# Mutating a nanobody against ribonuclease VapC

We begin with a nanobody of 113 residues that has no reliably predicted way of sitting on its target, the ribonuclease VapC from Actinomycetes. Every structure and binding effect here comes from computation rather than measurement.

Here is the target: MIALDASVLIAVLRSADPHHDAALGVFERDDEFVAHTLTLAEVLTGAVRTGQDQELVDLFTRLGIQELGRLENEALRLARLRAETPLKLPDCCVLLAAESQLAALATFDARLAATAAGRGVSVIGG

And here is the starting binder: QVQLQESGGGLVQAGGSLRLSCAASGNISSLDLMGWYRQAPGKEREFVAAITKSGKTWYADSVKGRFTISRDNAKNTVYLQMNSLKPEDTAVYYCASLPDFYWGQGTQVTVSS

Modelled complex:
Amino acid sequence: MIALDASVLIAVLRSADPHHDAALGVFERDDEFVAHTLTLAEVLTGAVRTGQDQELVDLFTRLGIQELGRLENEALRLARLRAETPLKLPDCCVLLAAESQLAALATFDARLAATAAGRGVSVIGG
Amino acid sequence: QVQLQESGGGLVQAGGSLRLSCAASGNISSLDLMGWYRQAPGKEREFVAAITKSGKTWYADSVKGRFTISRDNAKNTVYLQMNSLKPEDTAVYYCASLPDFYWGQGTQVTVSS
Repeated sequence: MIALDASVLIAVLRSADPHHDAALGVFERDDEFVAHTLTLAEVLTGAVRTGQDQELVDLFTRLGIQELGRLENEALRLARLRAETPLKLPDCCVLLAAESQLAALATFDARLAATAAGRGVSVIGG
Repeated sequence: QVQLQESGGGLVQAGGSLRLSCAASGNISSLDLMGWYRQAPGKEREFVAAITKSGKTWYADSVKGRFTISRDNAKNTVYLQMNSLKPEDTAVYYCASLPDFYWGQGTQVTVSS
């Protein structure tokens, strides 16, 4: 299982992104994908503005991206991550998704990658 | 800007086959993920299939095993082979360049019993 950061989702969604090919490589793995609700909301905002939000949601479902809904004690768990790491809350959501699901974490954000690795999470990208 | 043109639609009897084509032109160097969506009258447009430049594919459950998406990168063309067609496959089929959602104008597929 692979927890997805917004940087990976944005890169796969923008064909001109310098990480586009690497992001496609993540989805070409024979694996399952999960993303936190806030991560998906962040990525979907552009599609809402262009009226293509439902088509993008359908695409995510068909790519095998599962929405990770509310977790038990989520507010406290996020607060602990925010207090114990240099990460802002959006990245804490990604890290929580990876830790709670015992998943690898896919990101192109160096701070998130380093923080996740320091916590024993396998990182894809870097 | 990308322009997409579908072809190959038509009337076919249930159990029959059709092959749809989608030719891409314009700024095609950025094209990687291509797909097919369909829309039946009075329904929302729904996902059918997608393919990457490297050939990785995804399908809607309702078409899996009956439809095959493929592409010819040299011709910048994506295909949808539709076998074992059913009346419920009747729809306008749209080619899409993903993720920017550049759409073709659609091609009608009608499956009669």

Numbering runs sequentially along each chain and follows no antibody scheme. We make each variant from the running best and compare the two.

## S30R/W58L/P99D

All told, the S30R/W58L/P99D variant is predicted to bind the target more weakly than the start. The binder gains a positive charge in CDR1, loses a large aromatic ring in CDR2, and trades a rigid proline for an acid in CDR3. Neither design has a dependable placement, so contacts cannot explain the loss. We keep the start.

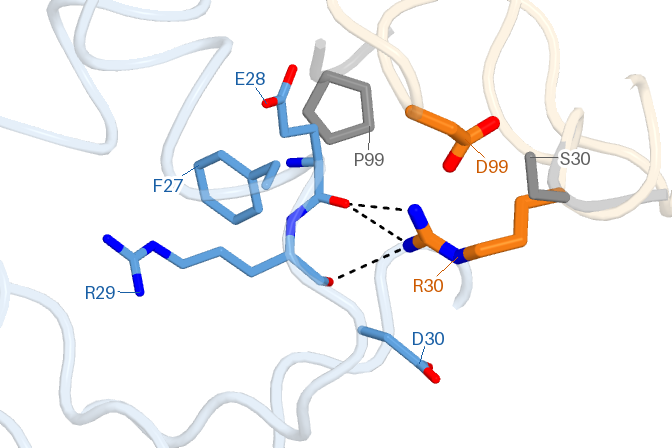
P99D and S30R near target F27, E28, R29 and D30, with the old binder laid onto the new pose, old side chains in gray, new ones in orange and target residues in blue. These views use one predicted model apiece and draw its polar contacts as dashes; a bond that most other predictions lack is treated as absent in the text.

## T52R

After T52R, the binder shows a predicted loss in affinity relative to the running best. A small hydroxyl-bearing residue in CDR2 becomes long and charged. Arginine may be too bulky here, but with the pose uncertain before and after, that is only a guess. We keep T52.

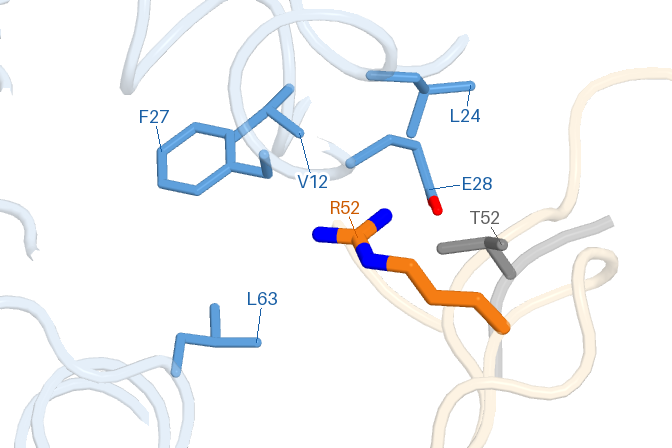
T52R with target V12, L24, F27, E28 and L63.

## D32T/S54R/W58F

Where D32T/S54R/W58F is made, the binder's modelled affinity slips. These mutations remove an acid from CDR1, add a base to CDR2 and shrink that loop's tryptophan to phenylalanine. The binder still finds no definite seat, and we cannot divide the blame. The start remains the running best.

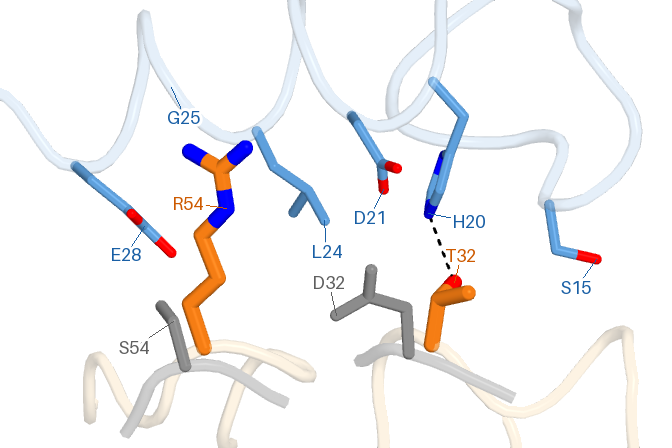
D32T and S54R with target S15, H20, D21, L24, G25 and E28.

## S30N/L98R/D100K

The S30N/L98R/D100K variant is expected to bind more weakly. Alongside a polar swap in CDR1, CDR3 becomes much more positive, giving up a hydrophobic side chain and an acid. We have no trustworthy contacts to tell us why this hurts, and we carry none of it forward.

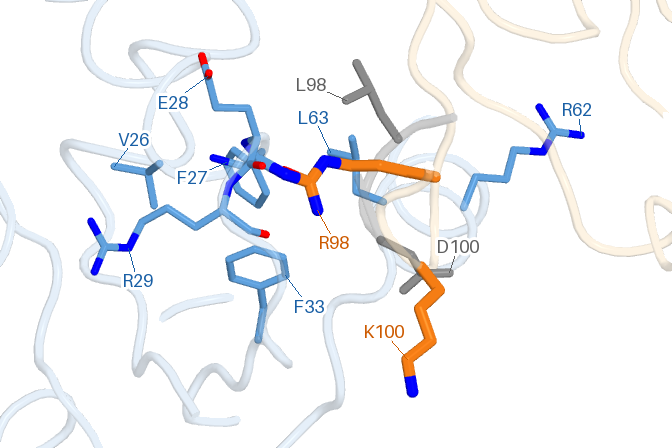
L98R and D100K near target F27, E28, R29, F33, R62 and L63, with the old binder laid onto the new pose.

## W58F/P99M/F101H

After W58F/P99M/F101H, we see a loss in computed affinity. CDR2 gets a smaller ring, while CDR3 exchanges proline for flexible methionine and phenylalanine for the more polar histidine. The placement remains unresolved, and so does the cause. We stay with the start.

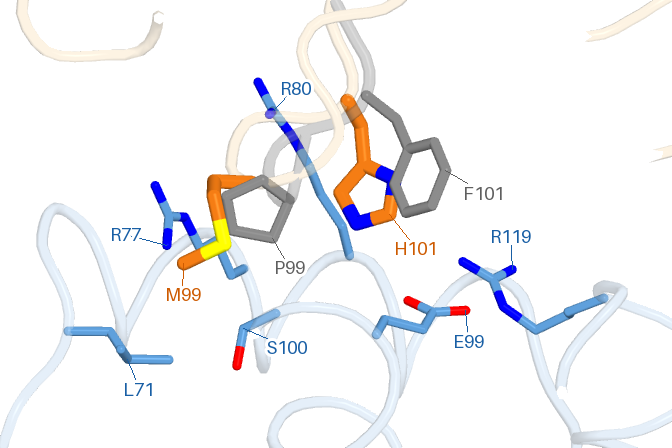
P99M and F101H near target L71, R77, R80, E99, S100 and R119, with the old binder laid onto the new pose.

## S54R

Where S54R is made alone, predicted affinity climbs. The binder now takes up a defined pose, in which R54 of CDR2 lies against target E28 and forms a salt bridge with it. Arginine has the reach and positive charge that serine lacks, so it plausibly anchors the loop to this acidic spot on a target helix.

Recall that the same mutation lost ground alongside D32T/W58F, which suggests that one or both of those masked its benefit. The S54R variant becomes our running best.

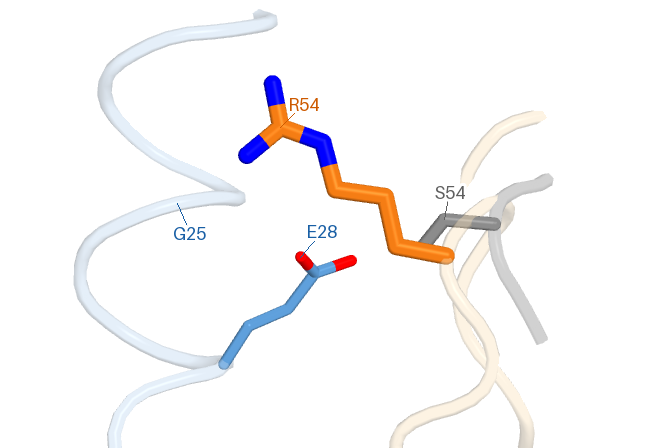
S54R with target G25 and E28.

## S29R

All told, the S29R variant is predicted to bind about as strongly as the running best. Serine at this CDR1 position has no consistent partner, and arginine only grazes target S15. Meanwhile, binder D32 stops resting against target H20. A marginal new contact and a lost one may simply cancel. We keep the serine.

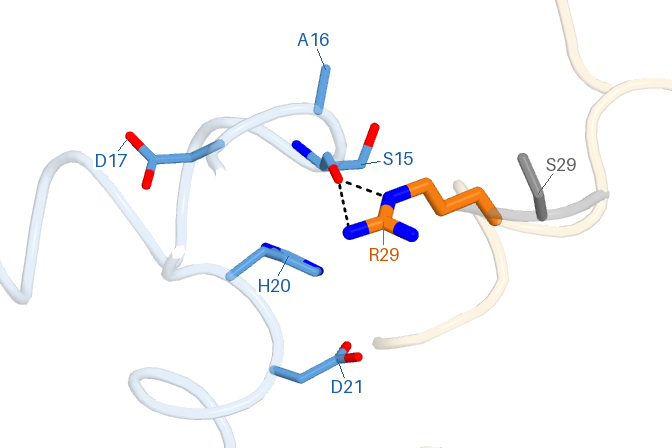
S29R with target S15, A16, D17, H20 and D21.

## S29R/D32S/K53R

After S29R/D32S/K53R, the binder shows a large predicted gain in affinity over the running best. In CDR1, R29 now settles against target S15. S32 keeps the hydrogen bond and packing that aspartate had with target H20, though it loses touch with target L24. In CDR2, R53 brushes target D21, where lysine had no lasting contact.

The interface also shifts elsewhere. Binder S30 gains a hydrogen bond to target S15, and framework Y37 lies against target E55 and hydrogen-bonds to its backbone. In exchange, binder P99 leaves target L13, and the backbone of binder D100 loses its hydrogen bond to target Q52.

Since S29R alone made little difference, the gain seems to need at least one of its companions. Perhaps removing the binder's acid lets CDR1 sit more comfortably near acidic target D21, but no variant isolates that. We carry all three mutations forward.

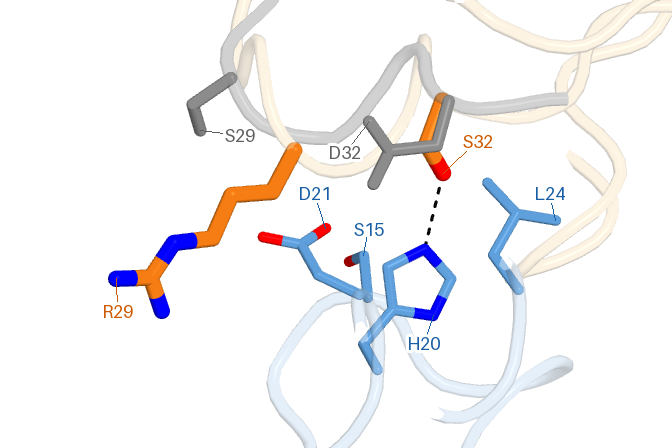
D32S and S29R with target S15, H20, D21 and L24.

## S30Q/L33M/R53N

Where S30Q/L33M/R53N is made, modelled affinity falls sharply. In the running best, binder S30 hydrogen-bonds to target S15, while binder L33 and R53 lightly touch target L24 and D21, respectively. The variant no longer holds a reliable pose. Glutamine may be too long for the serine's hydrogen bond, or the charge at position 53 may be missed. We discard the set.

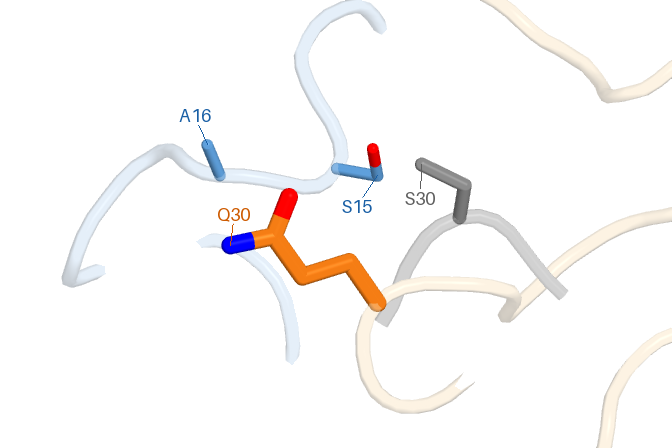
S30Q with target S15 and A16.

## I28S

The I28S variant is predicted to bind the target more strongly. Neither isoleucine nor serine at this CDR1 position makes steady contact with the target, so the contacts do not explain the gain. A small polar residue might help the loop present its neighbours, though that is speculation. I28S joins the running best.

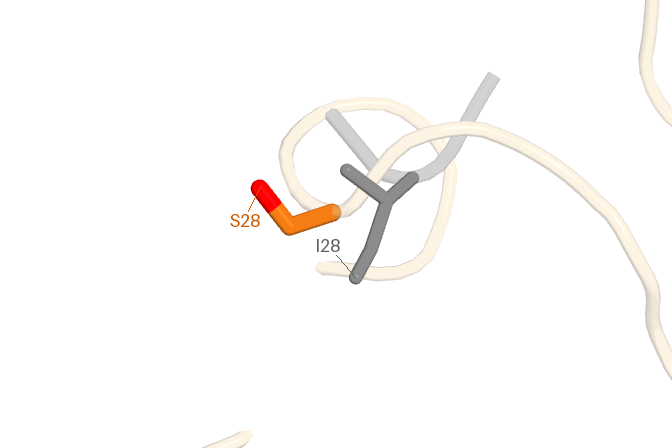
I28S, with no target residue close enough to be drawn.

## R29P/S32E/L98I

After R29P/S32E/L98I, the binder shows a large loss in computed affinity. Look at what these residues do in the current running best. R29 lies against target S15 and H20 and forms a salt bridge with target D21. Binder S32 hydrogen-bonds to target H20, and binder L98 rests on target L59.

With the mutations, the pose becomes uncertain, and each is a suspect. Proline removes the charge and constrains the backbone, glutamate returns an acid to CDR1, and isoleucine reshapes a hydrophobic contact. We keep none of them.

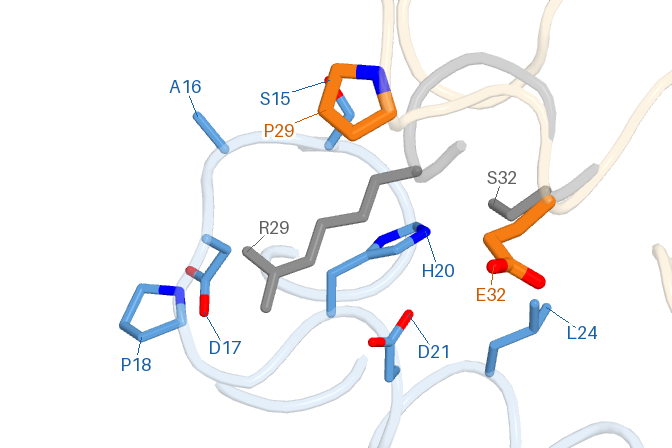
R29P and S32E near target S15, D17, H20, D21 and L24, with the variant laid onto the earlier design's pose.

## Y59D

Where Y59D is made, predicted affinity is essentially preserved. Tyrosine at this CDR2 position only skims target R62, and aspartate does the same. You might expect an acid to pair with that arginine, but no salt bridge appears, perhaps because the position is too peripheral. We keep Y59.

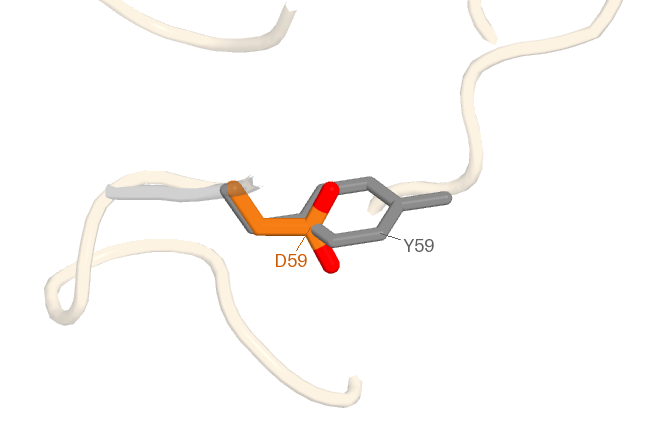
Y59D, with no target residue near enough to be shown.

## R29Q/S30R/R54H

All told, the R29Q/S30R/R54H variant is expected to bind far more weakly. Binder Q29 loses the arginine's hold on target S15, H20 and D21. Binder R30 only grazes target S15, where serine made a hydrogen bond. Binder H54 still lies against target E28, but a hydrogen bond replaces the salt bridge.

Elsewhere, binder S32 gains packing against target H20, while framework R45 loses its salt bridge to target E55. The lost charge pairs are a likely cause, and an arginine one position along CDR1 does not rescue this combination. The running best stands.

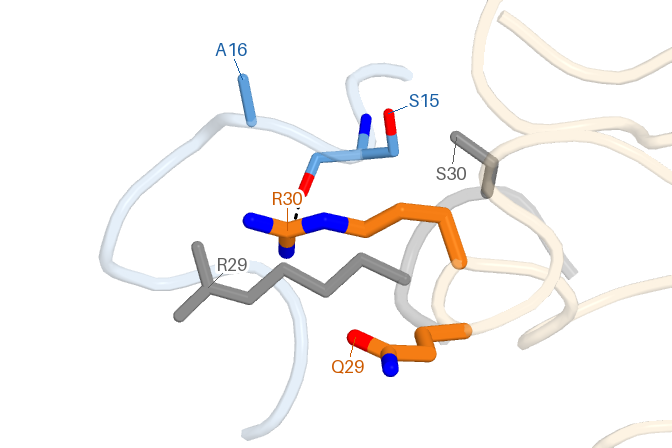
R29Q and S30R near target S15 and A16, with the old binder laid onto the new pose.

## L98A

After L98A, the binder shows a steep loss in predicted affinity. Leucine in CDR3 sits against target L59, whereas alanine makes only glancing contact with target L13 and L59. The backbone of binder R29 gains a hydrogen bond to target H20, but that does not compensate. Because this is a single mutation, we can reasonably infer that the position needs hydrophobic bulk. We keep L98.

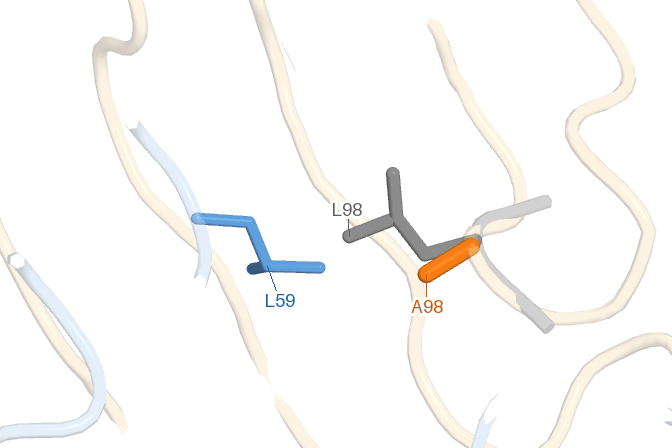
L98A with target L59.

## R29Q/K56R/Y59E

Where R29Q/K56R/Y59E is made, computed affinity drops a long way. Beforehand, binder R29 bridges to target D21, binder K56 lies along target E28, and binder Y59 skims target R62. Afterwards, the binder cannot be placed with confidence. An acid at position 59 was tolerated earlier, and K56R preserves charge, so suspicion leans toward R29Q, though this variant cannot establish that. We leave all three behind.

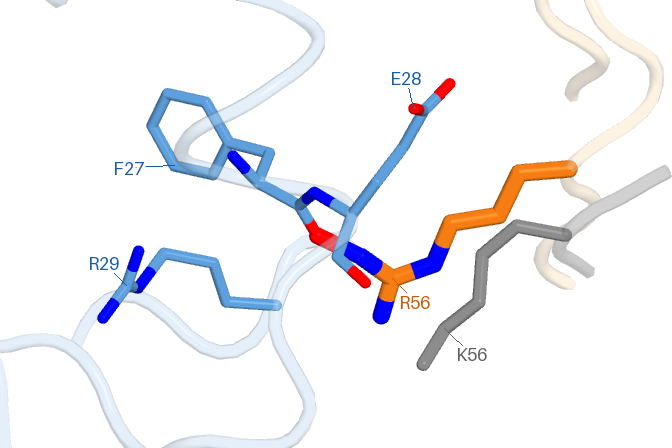
K56R with target F27, E28 and R29.

## R29Q

The variant with R29Q alone is predicted to bind far more weakly. Arginine's packing against target S15 and H20 and its salt bridge with target D21 all disappear, and glutamine finds no steady partner. Framework R45 again loses its salt bridge to target E55, suggesting that the effect spreads across the interface.

Glutamine is polar, but shorter and uncharged, and this mutation could by itself account for the losses in both combinations that contained it. Notice the role of context: arginine here added little when first tried, yet the improved design appears to depend on it. We keep R29.

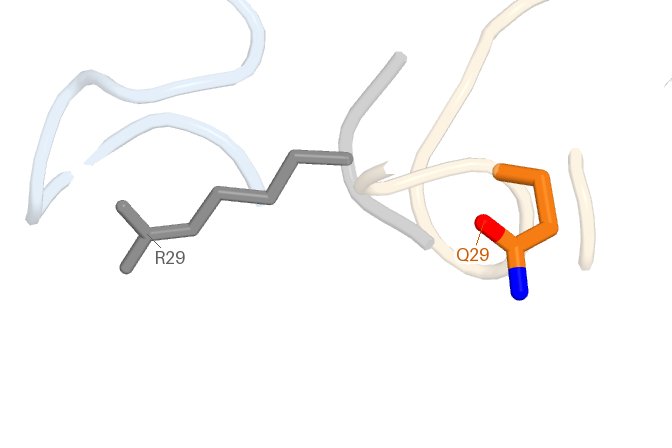
R29Q, with the old binder laid onto the new pose and no target residue close enough to be drawn.

## I28S/S29R/D32S/K53R/S54R

The best design overall carries I28S/S29R/D32S/K53R/S54R. It is predicted to bind far more strongly than the start, and its modelled interface is well defined.

Here is its sequence: QVQLQESGGGLVQAGGSLRLSCAASGNSRSLSLMGWYRQAPGKEREFVAAITRRGKTWYADSVKGRFTISRDNAKNTVYLQMNSLKPEDTAVYYCASLPDFYWGQGTQVTVSS

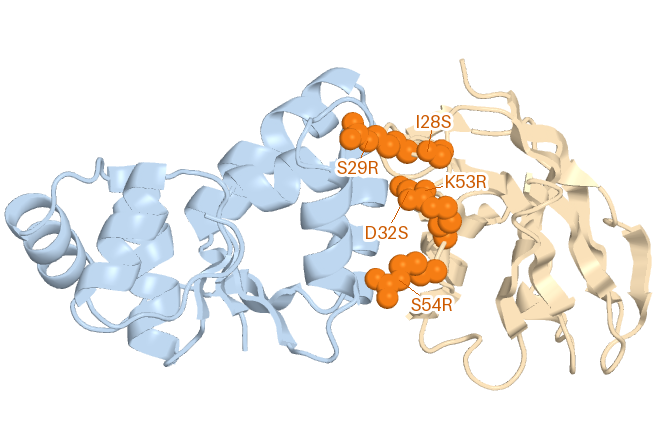
The whole final complex, with the target in pale blue, the binder in pale orange and the side chains of I28S/S29R/D32S/K53R/S54R as orange spheres.

So what does this target want from a binder? First, the predictions favor arginines facing its acidic helix: binder R29 and R53 pair with target D21, and binder R54 with target E28. Single mutations support positions 29 and 54, while 53 was never changed alone. Small polar residues surround them, with binder S30, S32 and T52 hydrogen-bonding to target S15, H20 and E28, respectively. Serine is also favored over isoleucine at binder position 28, without direct contact.

Second, they favor hydrophobic bulk against the target's leucines. Binder L98 and F47 cover target L59, binder W58 meets target R62 and L63, and binder F101 lies against target Q52, E55 and L56. Of these, only L98 was tested alone.

Third, the modelled interface draws on more of CDR3 and on the framework. Binder P99 and D100 engage target S15, binder Y37, R45 and W103 gather around target E55, and binder D61 pairs with target R62.

The clearest things to avoid in the binder are removing the arginine at 29, shrinking the leucine at 98 and, at least in the starting design, putting arginine at 52. Larger residues at 30 and smaller ones at 58 lost only in combinations, so those warnings are softer. Overall, the predictions favor long positive side chains at target D21 and E28, compact hydrogen-bonding neighbours, and a full-sized leucine against target L59.